The target is a type IV secretion system protein from Hyphomicrobiales.

Target sequence: AASKFLGDNSTSQTSANDFYAQELARVQNRNAGQMSLGQQIYDAATKRIEGIDQLRQQISSASDAKDIADLQARIQAESAFLQTDLLRMQGLQMVQQAQAQVEDQRKAEDWRKRIDTMNTALSQ

Starting minibinder sequence: MSDIEELAEEAKKQLEKVPSDKQSEAIKIMIDFFKENAKSPEDLIAFVKILKEFLIVMLQAKLKEQ

Predicted structure:
């Protein structure tokens, strides 16, 4: 799934300028890293939804007070799991911000290299 | 954030109008819809929060049947 996602993005962005092609590949690699972290949160959230579906079925079939009390306790535990997932989302957002700052610095460094290469060629 | 809370409150209100013997089926339809339409981890977290509230509605209706 991840490699298909990366492949689809990378094939649509060919360019005659090698620098722009390298910049696009770097952005796509950053997005793949973000998707990897986001995929972990996505997988965890999906498992929570599946657990909720199981709780739905158990509530539907519950017939005595003990079963219902047990289900109430499980629903309350889901609040704690939800809070953990929210903290992971906040961490993912912070990583995404840091990665965007690194990409901006890399663009500046790559641009400086291109200028230096041009200046060297012109001096000869 | 306020958009998700508004959506959850409207959906909870609609679920309370559903007969108690059909609320489980309605929640299943909403679960399947959320799973098919999630666009991001943020969406899925919001859906889990909403679905938890739906289970509380269903559980309270079950208690009244006791």
């Amino acid at each position: 799934a991840a490699s298909k996602f990366l492949g689809d993005n990378s094939t649509s962005q060919t360019s005659a300028n090698d620098f722009y092609a390298q910049e696009l590949a770097r952005v796509q690699n950053r997005n793949a890293g973000q998707m990897s972290l986001g995929q972990q949160i996505y997988d965890a959230a999906t498992k929570r939804i599946e657990g909720i579906d199981q709780l739905r079925q158990q509530i539907s079939s519950a017939s005595d007070a003990k079963d219902i009390a047990d289900l109430q306790a499980r629903i309350q535990a889901e609040s704690a799991f939800l809070q953990t997932d929210l903290l992971r989302m906040q961490g993912l957002q912070m990583v995404q911000q840091a990665q965007a700052q690194v990409e901006d610095q890399r663009k500046a460094e790559d641009w400086r290299k291109r200028i230096d290469t041009m200046n060297t060629a012109l001096s000869q | 954030m306020s958009d998700i809370e508004e959506l959850a409150e409207e959906a909870k209100k609609q679920l309370e109008k559903v007969p108690s013997d059909k609320q489980s089926e309605a929640i299943k339809i909403m679960i399947d819809f959320f799973k098919e339409n999630a666009k991001s981890p943020e969406d899925l977290i919001a859906f889990v929060k909403i679905l938890k509230e739906f289970l509380i509605v269903m559980l309270q209706a079950k208690l009244k049947e006791q």

All structures and effects described here are computational predictions, judged at the binding interface rather than measured.

What happens when the binder takes Ile27Leu and Lys52Leu? The modelled interface improves greatly, and this variant becomes the current lead. Binder position 27 rests against target Arg56 both before and after. Lys52 lay against target Ile75 and hydrogen-bonded to Ser79, whereas the leucine meets target Ile52, Glu78 and Leu82. A nonpolar side chain plausibly suits this largely greasy patch, though the two mutations are not tested apart.

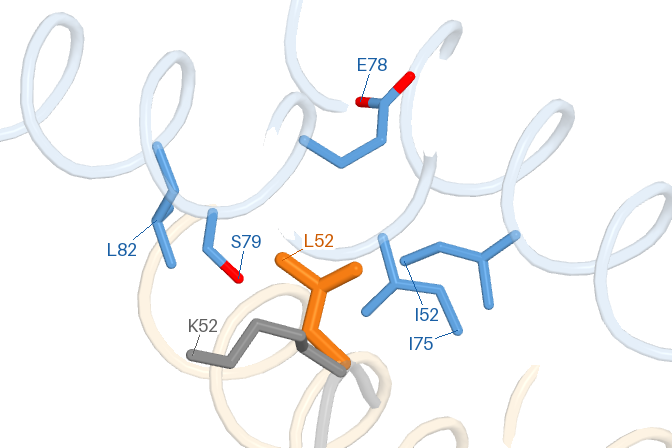
Lys52Leu near target Ile52, Ile75, Glu78, Ser79 and Leu82, with the old side chain gray, the new one orange and target residues blue. Each close-up shows one of several predicted models, with close polar atoms joined by dashes; the text counts only contacts that most of the models share.

How do Pro41Leu and Leu44Tyr fare? Computed binding goes down. Binder Leu41 keeps the proline's contacts with target Ile41, Tyr42 and Met89 but loses Gly38, while Tyr44 adds target Ile49 to its neighbours Tyr42 and Ala45. The salt bridge from binder Lys28 to target Asp53 also disappears. The larger side chains may disturb the fit at this end of the binder's third helix.

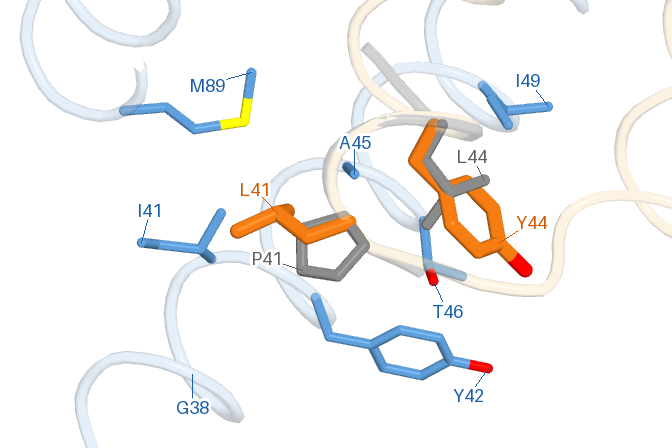
Pro41Leu and Leu44Tyr beside target Gly38, Ile41, Tyr42, Ala45, Ile49 and Met89.

What about Leu55Asp with Lys62Val? The variant scores far below the current lead. Its position on the target cannot be predicted reliably, so only the old contacts offer clues. Binder Leu55 sat among target Ile52, Leu55, Arg56 and Ile75, where burying a charge would probably be costly. Valine also cannot make the hydrogen bonds that binder Lys62 gave to the target backbone at Ser60 and Ala62.

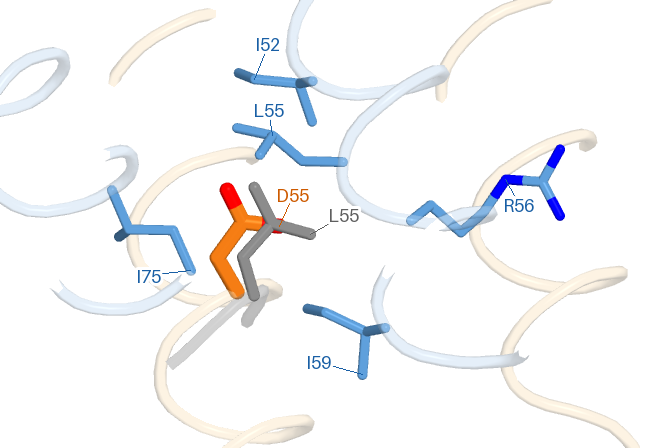
Leu55Asp, laid onto the earlier design's pose, among target Ile52, Leu55, Arg56, Ile59 and Ile75.

Where do Lys28Arg, Ile45Leu and Met58Gln take the design? The modelled interface holds about level, and the current lead stays. Binder Arg28 remains against target Arg56 but lacks the lysine's salt bridge to Asp53. Leu45 keeps target Leu82, Asp85, Leu86 and Met89 and adds Ile41. Gln58 stays on target Ile59 and exchanges packing against Arg56 for a hydrogen bond to its backbone. Small gains and losses may cancel.

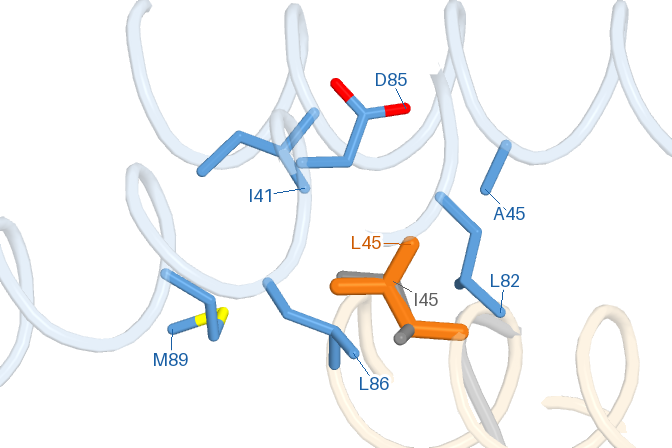
Ile45Leu with target Ile41, Leu82, Asp85, Leu86 and Met89.

What follows from Ser40Glu, Leu55Met and Lys62Gln? Computed binding goes down sharply. Binder position 40 only grazes target Tyr42 in either form, and Met55 trades target Arg56 for Ile59. Gln62 retains target Ile59 but loses Ala62, Ile68 and both of the lysine's backbone hydrogen bonds. That loss is a plausible cause, although flexible methionine may also fill its pocket less well than leucine.

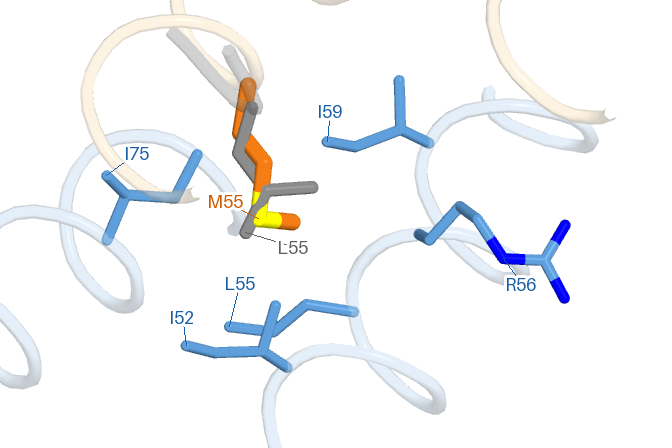
Leu55Met among target Ile52, Leu55, Arg56, Ile59 and Ile75.

How does the interface respond to Leu44Lys and Leu52Arg? In the model, it deteriorates. Binder Lys44 stays on target Tyr42 and Ala45 and gains a hydrogen bond to Thr46. Arg52 hydrogen-bonds to target Ser79 but gives up the leucine's contacts with target Ile52 and Leu82, and binder Ile56 parts from target Ile75. The new polar bonds apparently do not repay the lost nonpolar packing.

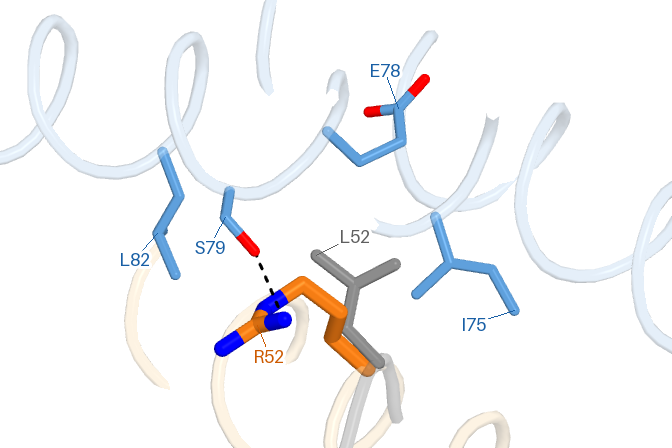
Leu52Arg near target Ile75, Glu78, Ser79 and Leu82, with the old binder laid onto the new pose.

What is the effect of Ile31Asp and Lys62Ile? The pair scores below the current lead. The binder adopts a different pose, with Asp31 hydrogen-bonding to target Tyr42, where the isoleucine had covered target Ile52 and Asp53. Binder Ile62 meets target Arg56 and Ile75 instead of the region from Ile59 to Ile68. An acid facing target Asp53 and the loss of the lysine's hydrogen bonds could each disfavor the earlier arrangement.

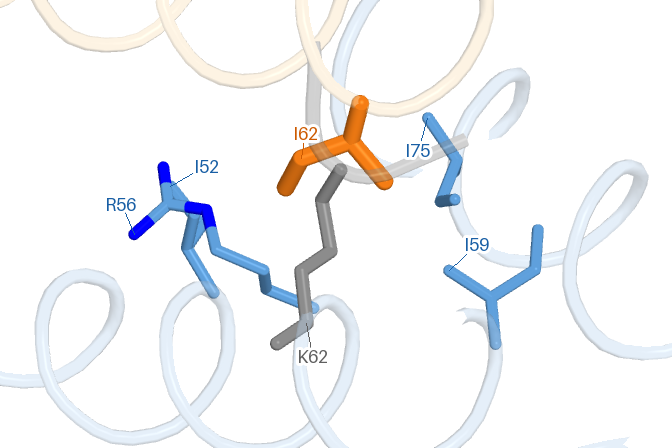
Lys62Ile with target Ile52, Arg56, Ile59 and Ile75, the old binder laid onto the new pose.

What do Lys28Phe and Leu52Ala do together? The modelled interface deteriorates badly. No dependable placement emerges, leaving the new contacts unknown. Phenylalanine cannot form binder Lys28's salt bridge with target Asp53, and alanine is probably too short to cover target Ile52, Glu78 and Leu82 as the leucine did. Round four lost that bridge without an overall penalty, which casts suspicion on the alanine or on the bulky new ring.

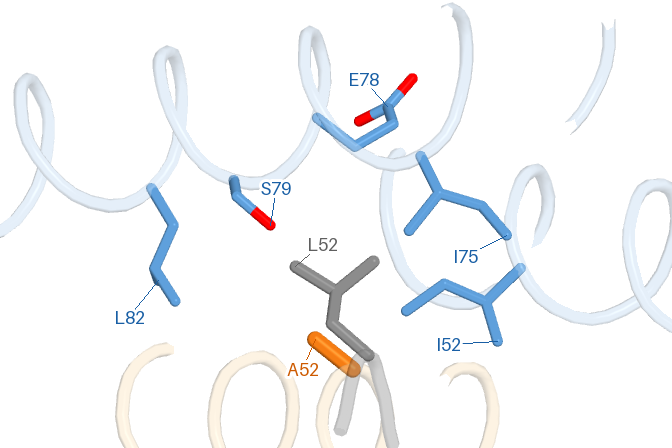
Leu52Ala, laid onto the earlier design's pose, near target Ile52, Glu78 and Leu82.

How does a binder with Leu27Arg and Leu55Phe compare? It scores far below the current lead, and the prediction settles on no trustworthy pose. Binder Leu27 lay against target Arg56, so an arginine there could bring like charges together. Phenylalanine keeps binder position 55 nonpolar but may be too large for the space between target Ile52, Leu55, Arg56 and Ile75. Either could be responsible.

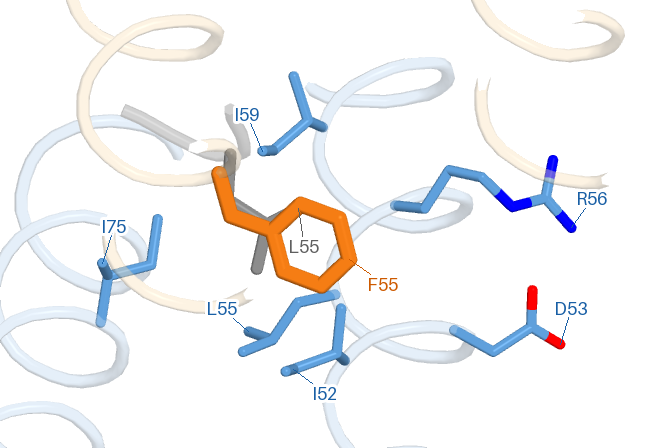
Leu55Phe, laid onto the earlier design's pose, among target Ile52, Leu55, Arg56, Ile59 and Ile75.

What comes of Ile45Leu and Val48Ile? Computed binding goes up, and both mutations pass into the current lead. Binder Leu45 touches the same target residues as the isoleucine did: Leu82, Asp85, Leu86 and Met89. Ile48, one carbon larger than valine, keeps target Arg48, Ile49 and Leu82 and also reaches Ala45 and Ile52. Fuller packing at binder position 48 is the likelier explanation, but it is not tested alone.

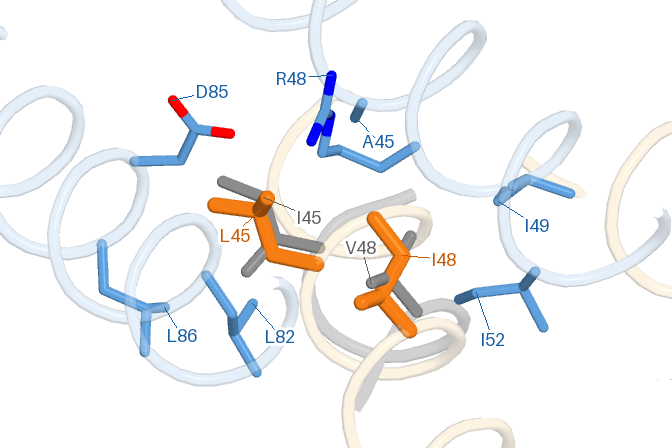
Ile45Leu and Val48Ile against target Ala45, Arg48, Ile49, Ile52, Leu82, Asp85 and Leu86.

And Pro41Asp with Leu45Val? This time computed binding goes down. Binder Asp41 keeps target Ile41 and Tyr42 but loses Met89, and the shorter Val45 no longer reaches target Asp85. The salt bridge between binder Lys28 and target Asp53 is lost too. A charge beside nonpolar side chains and thinner packing at binder position 45 may both contribute.

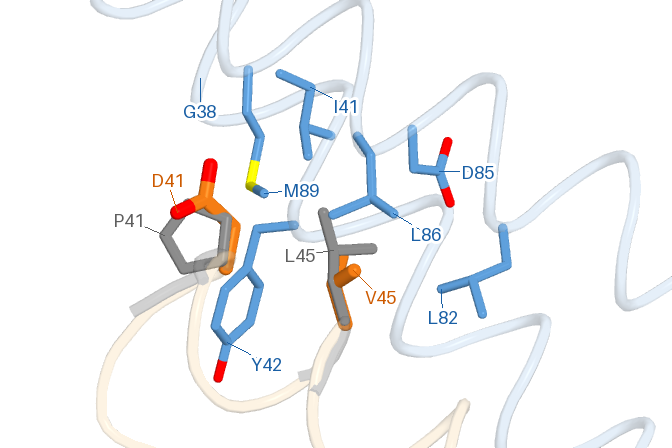
Leu45Val and Pro41Asp near target Ile41, Tyr42, Leu82, Asp85, Leu86 and Met89.

What do Leu44Ala, Leu45Pro and Leu63Ala bring? The modelled interface deteriorates. Binder Leu44 had covered target Tyr42, Ala45 and Ile49, but the alanine just brushes Ala45, and binder Ala63 hardly reaches target Ile68. Pro45 keeps only target Leu86 and may strain its own helix. New contacts appear with target Arg112 and Met118, and binder Glu10 comes near the like-charged target Asp116. These seem a poor exchange for the leucines' packing.

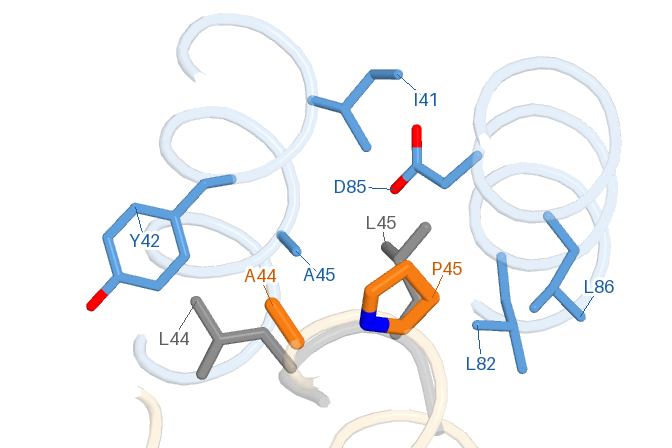
Leu45Pro and Leu44Ala near target Tyr42, Ala45, Leu82, Asp85 and Leu86, with the old binder laid onto the new pose.

Do Glu16Arg and Leu59Asn make a difference? Computed binding is essentially unchanged, so neither is kept. Binder position 16 has no consistent contact with the target. Leu59 lay against target Ile59, Ile68 and Gln72, while the asparagine meets target Ile59 and Ile75 and hydrogen-bonds to the backbone of Ile68. This site seems to accept a polar residue that finds a partner.

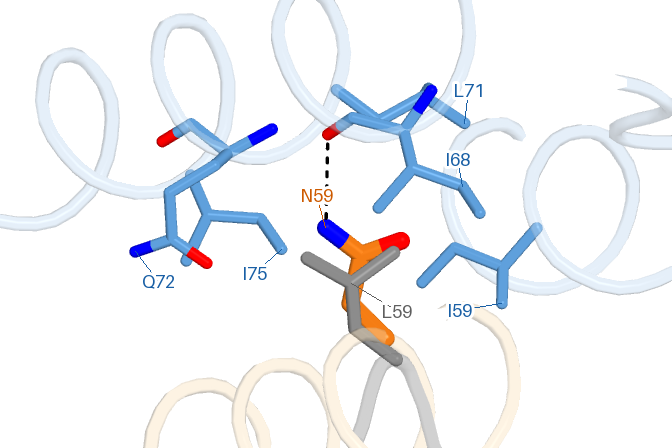
Leu59Asn among target Ile59, Ile68, Leu71, Gln72 and Ile75.

How do Glu42Asp and Leu63Gln turn out? The variant scores about level with the current lead, which stays in place. Binder Asp42 remains against target Met89 and replaces the glutamate's hydrogen bond to Gln93 with a salt bridge to Lys107. Gln63 rests on target Ile68, as the leucine did. Both sites appear to allow some variety.

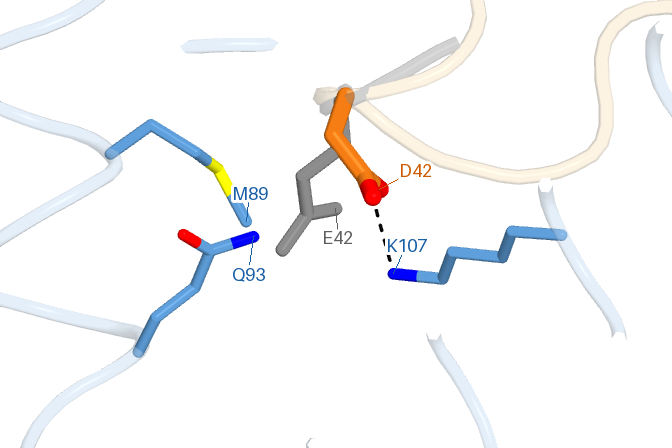
Glu42Asp with target Met89, Gln93 and Lys107, the old binder laid onto the new pose.

What changes with Asp21Ser and Leu59Tyr? The modelled interface is much the same, and the current lead stands. Binder position 21 makes no lasting target contact. Tyr59 keeps target Ile68 and Gln72, swaps Ile59 for Ile75, and hydrogen-bonds to the Ile68 backbone. Binder Ile48, Leu51 and Leu52 each lose a contact, which may offset whatever the ring adds.

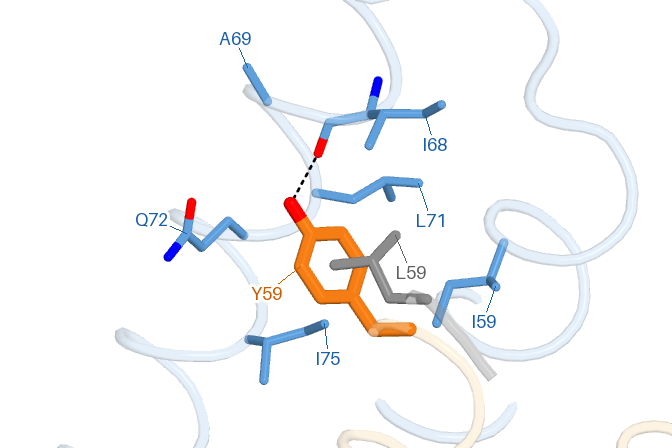
Leu59Tyr beside target Ile59, Ile68, Gln72 and Ile75.

Where do Leu44Ala and Leu52Lys leave the binder? Its computed binding goes down steeply. Binder Ala44 loses target Ile49 and only skims Tyr42 and Ala45. Lys52 retains target Ser79 but loses Ile52, Glu78 and Leu82, and binder Lys28 loses its salt bridge to target Asp53. The result echoes round one in suggesting that binder position 52 prefers leucine, though the alanine may share the blame.

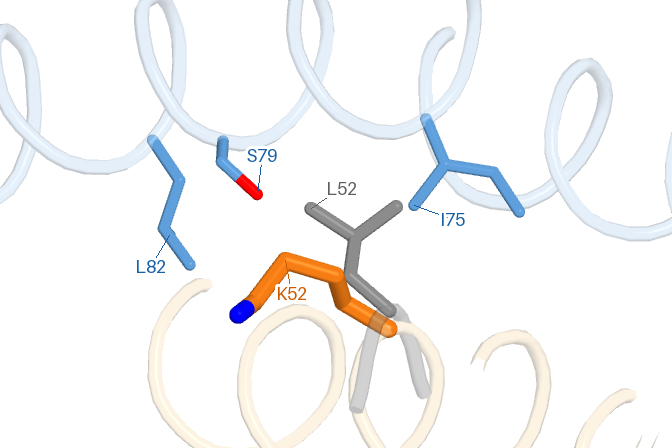
Leu52Lys near target Ile75, Ser79 and Leu82, with the old binder laid onto the new pose.

What is the result of Met1Ser, Ser24Asp and Gln66Leu? The modelled interface improves, and all three join the current lead. Binder position 1 has no regular contact with the target. Ser24 hydrogen-bonded to target Arg56 and Ser60; the aspartate keeps the Ser60 bond and forms a salt bridge with Arg56. Binder Leu66 adds target Ser63 to the glutamine's contacts with Asp64 and Ile68. Charge pairing and wider packing may both help, but their shares are unknown.

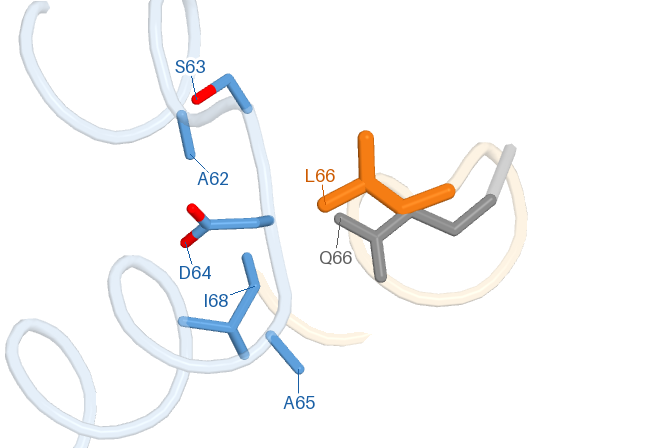
Gln66Leu near target Ser63, Asp64 and Ile68.

How do Ser40Met, Lys49Leu and Leu59Tyr perform? The combination scores below the current lead. Binder Met40 reaches target Tyr20, where serine only grazed Tyr42, and Leu49 lies on target Leu82 as the lysine did. Tyr59 gains target Ile75 but loses Ile59 and Leu71. Binder Asp24 loses its hydrogen bond to target Ser60, and Ile48 leaves target Ile52. Other contacts are gained, and Tyr59 appeared earlier without an overall penalty, so the contacts point to no clear cause.

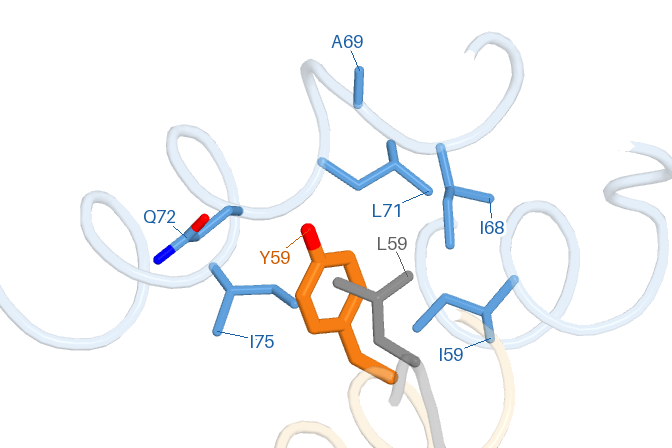
Leu59Tyr with target Ile59, Ile68, Leu71, Gln72 and Ile75.

The best design overall comes from round seventeen and carries Met1Ser, Ser24Asp, Ile27Leu, Ile45Leu, Val48Ile, Lys52Leu and Gln66Leu. It scores far above the starting binder, and its interface is predicted with confidence.

Final sequence: SSDIEELAEEAKKQLEKVPSDKQDEALKIMIDFFKENAKSPEDLLAFIKILLEFLIVMLQAKLKEL

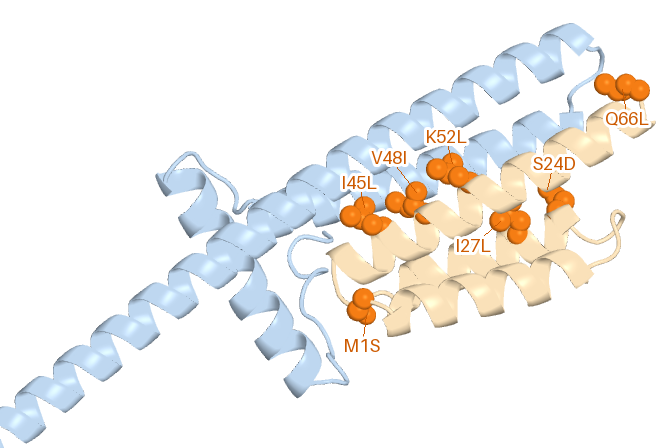
The whole final complex, with the target pale blue, the binder pale orange and side chains that differ from the start as orange spheres.

The predictions favor a binder whose third helix lays aliphatic side chains along the target's nonpolar helical surface. Binder Leu45 covers target Leu82, Leu86 and Met89, while Ile48 and Leu52 meet target Ile52 and Leu82. Binder Leu55 fits among target Ile52, Leu55, Ile59 and Ile75. At one end, binder Pro41 and Leu44 cover the area around target Tyr42, and the second helix contributes Leu27 and Ile31 along the side.

Around this core, the models favor an acid at binder position 24 to pair with target Arg56, a lysine at 62 to reach the target backbone at Ser60, and perhaps a leucine at 66 against target Ile68. Binder positions 42, 59 and 63 appear more forgiving.

The predictions disfavor shrinking binder positions 44, 45 or 52, putting charges at 27, 31, 41, 44, 52 or 55, and replacing Leu55 or Lys62, though each of these lessons comes from combined mutations. Above all, they favor close-fitting nonpolar side chains in the core, with polar groups at the rim where the target offers a partner.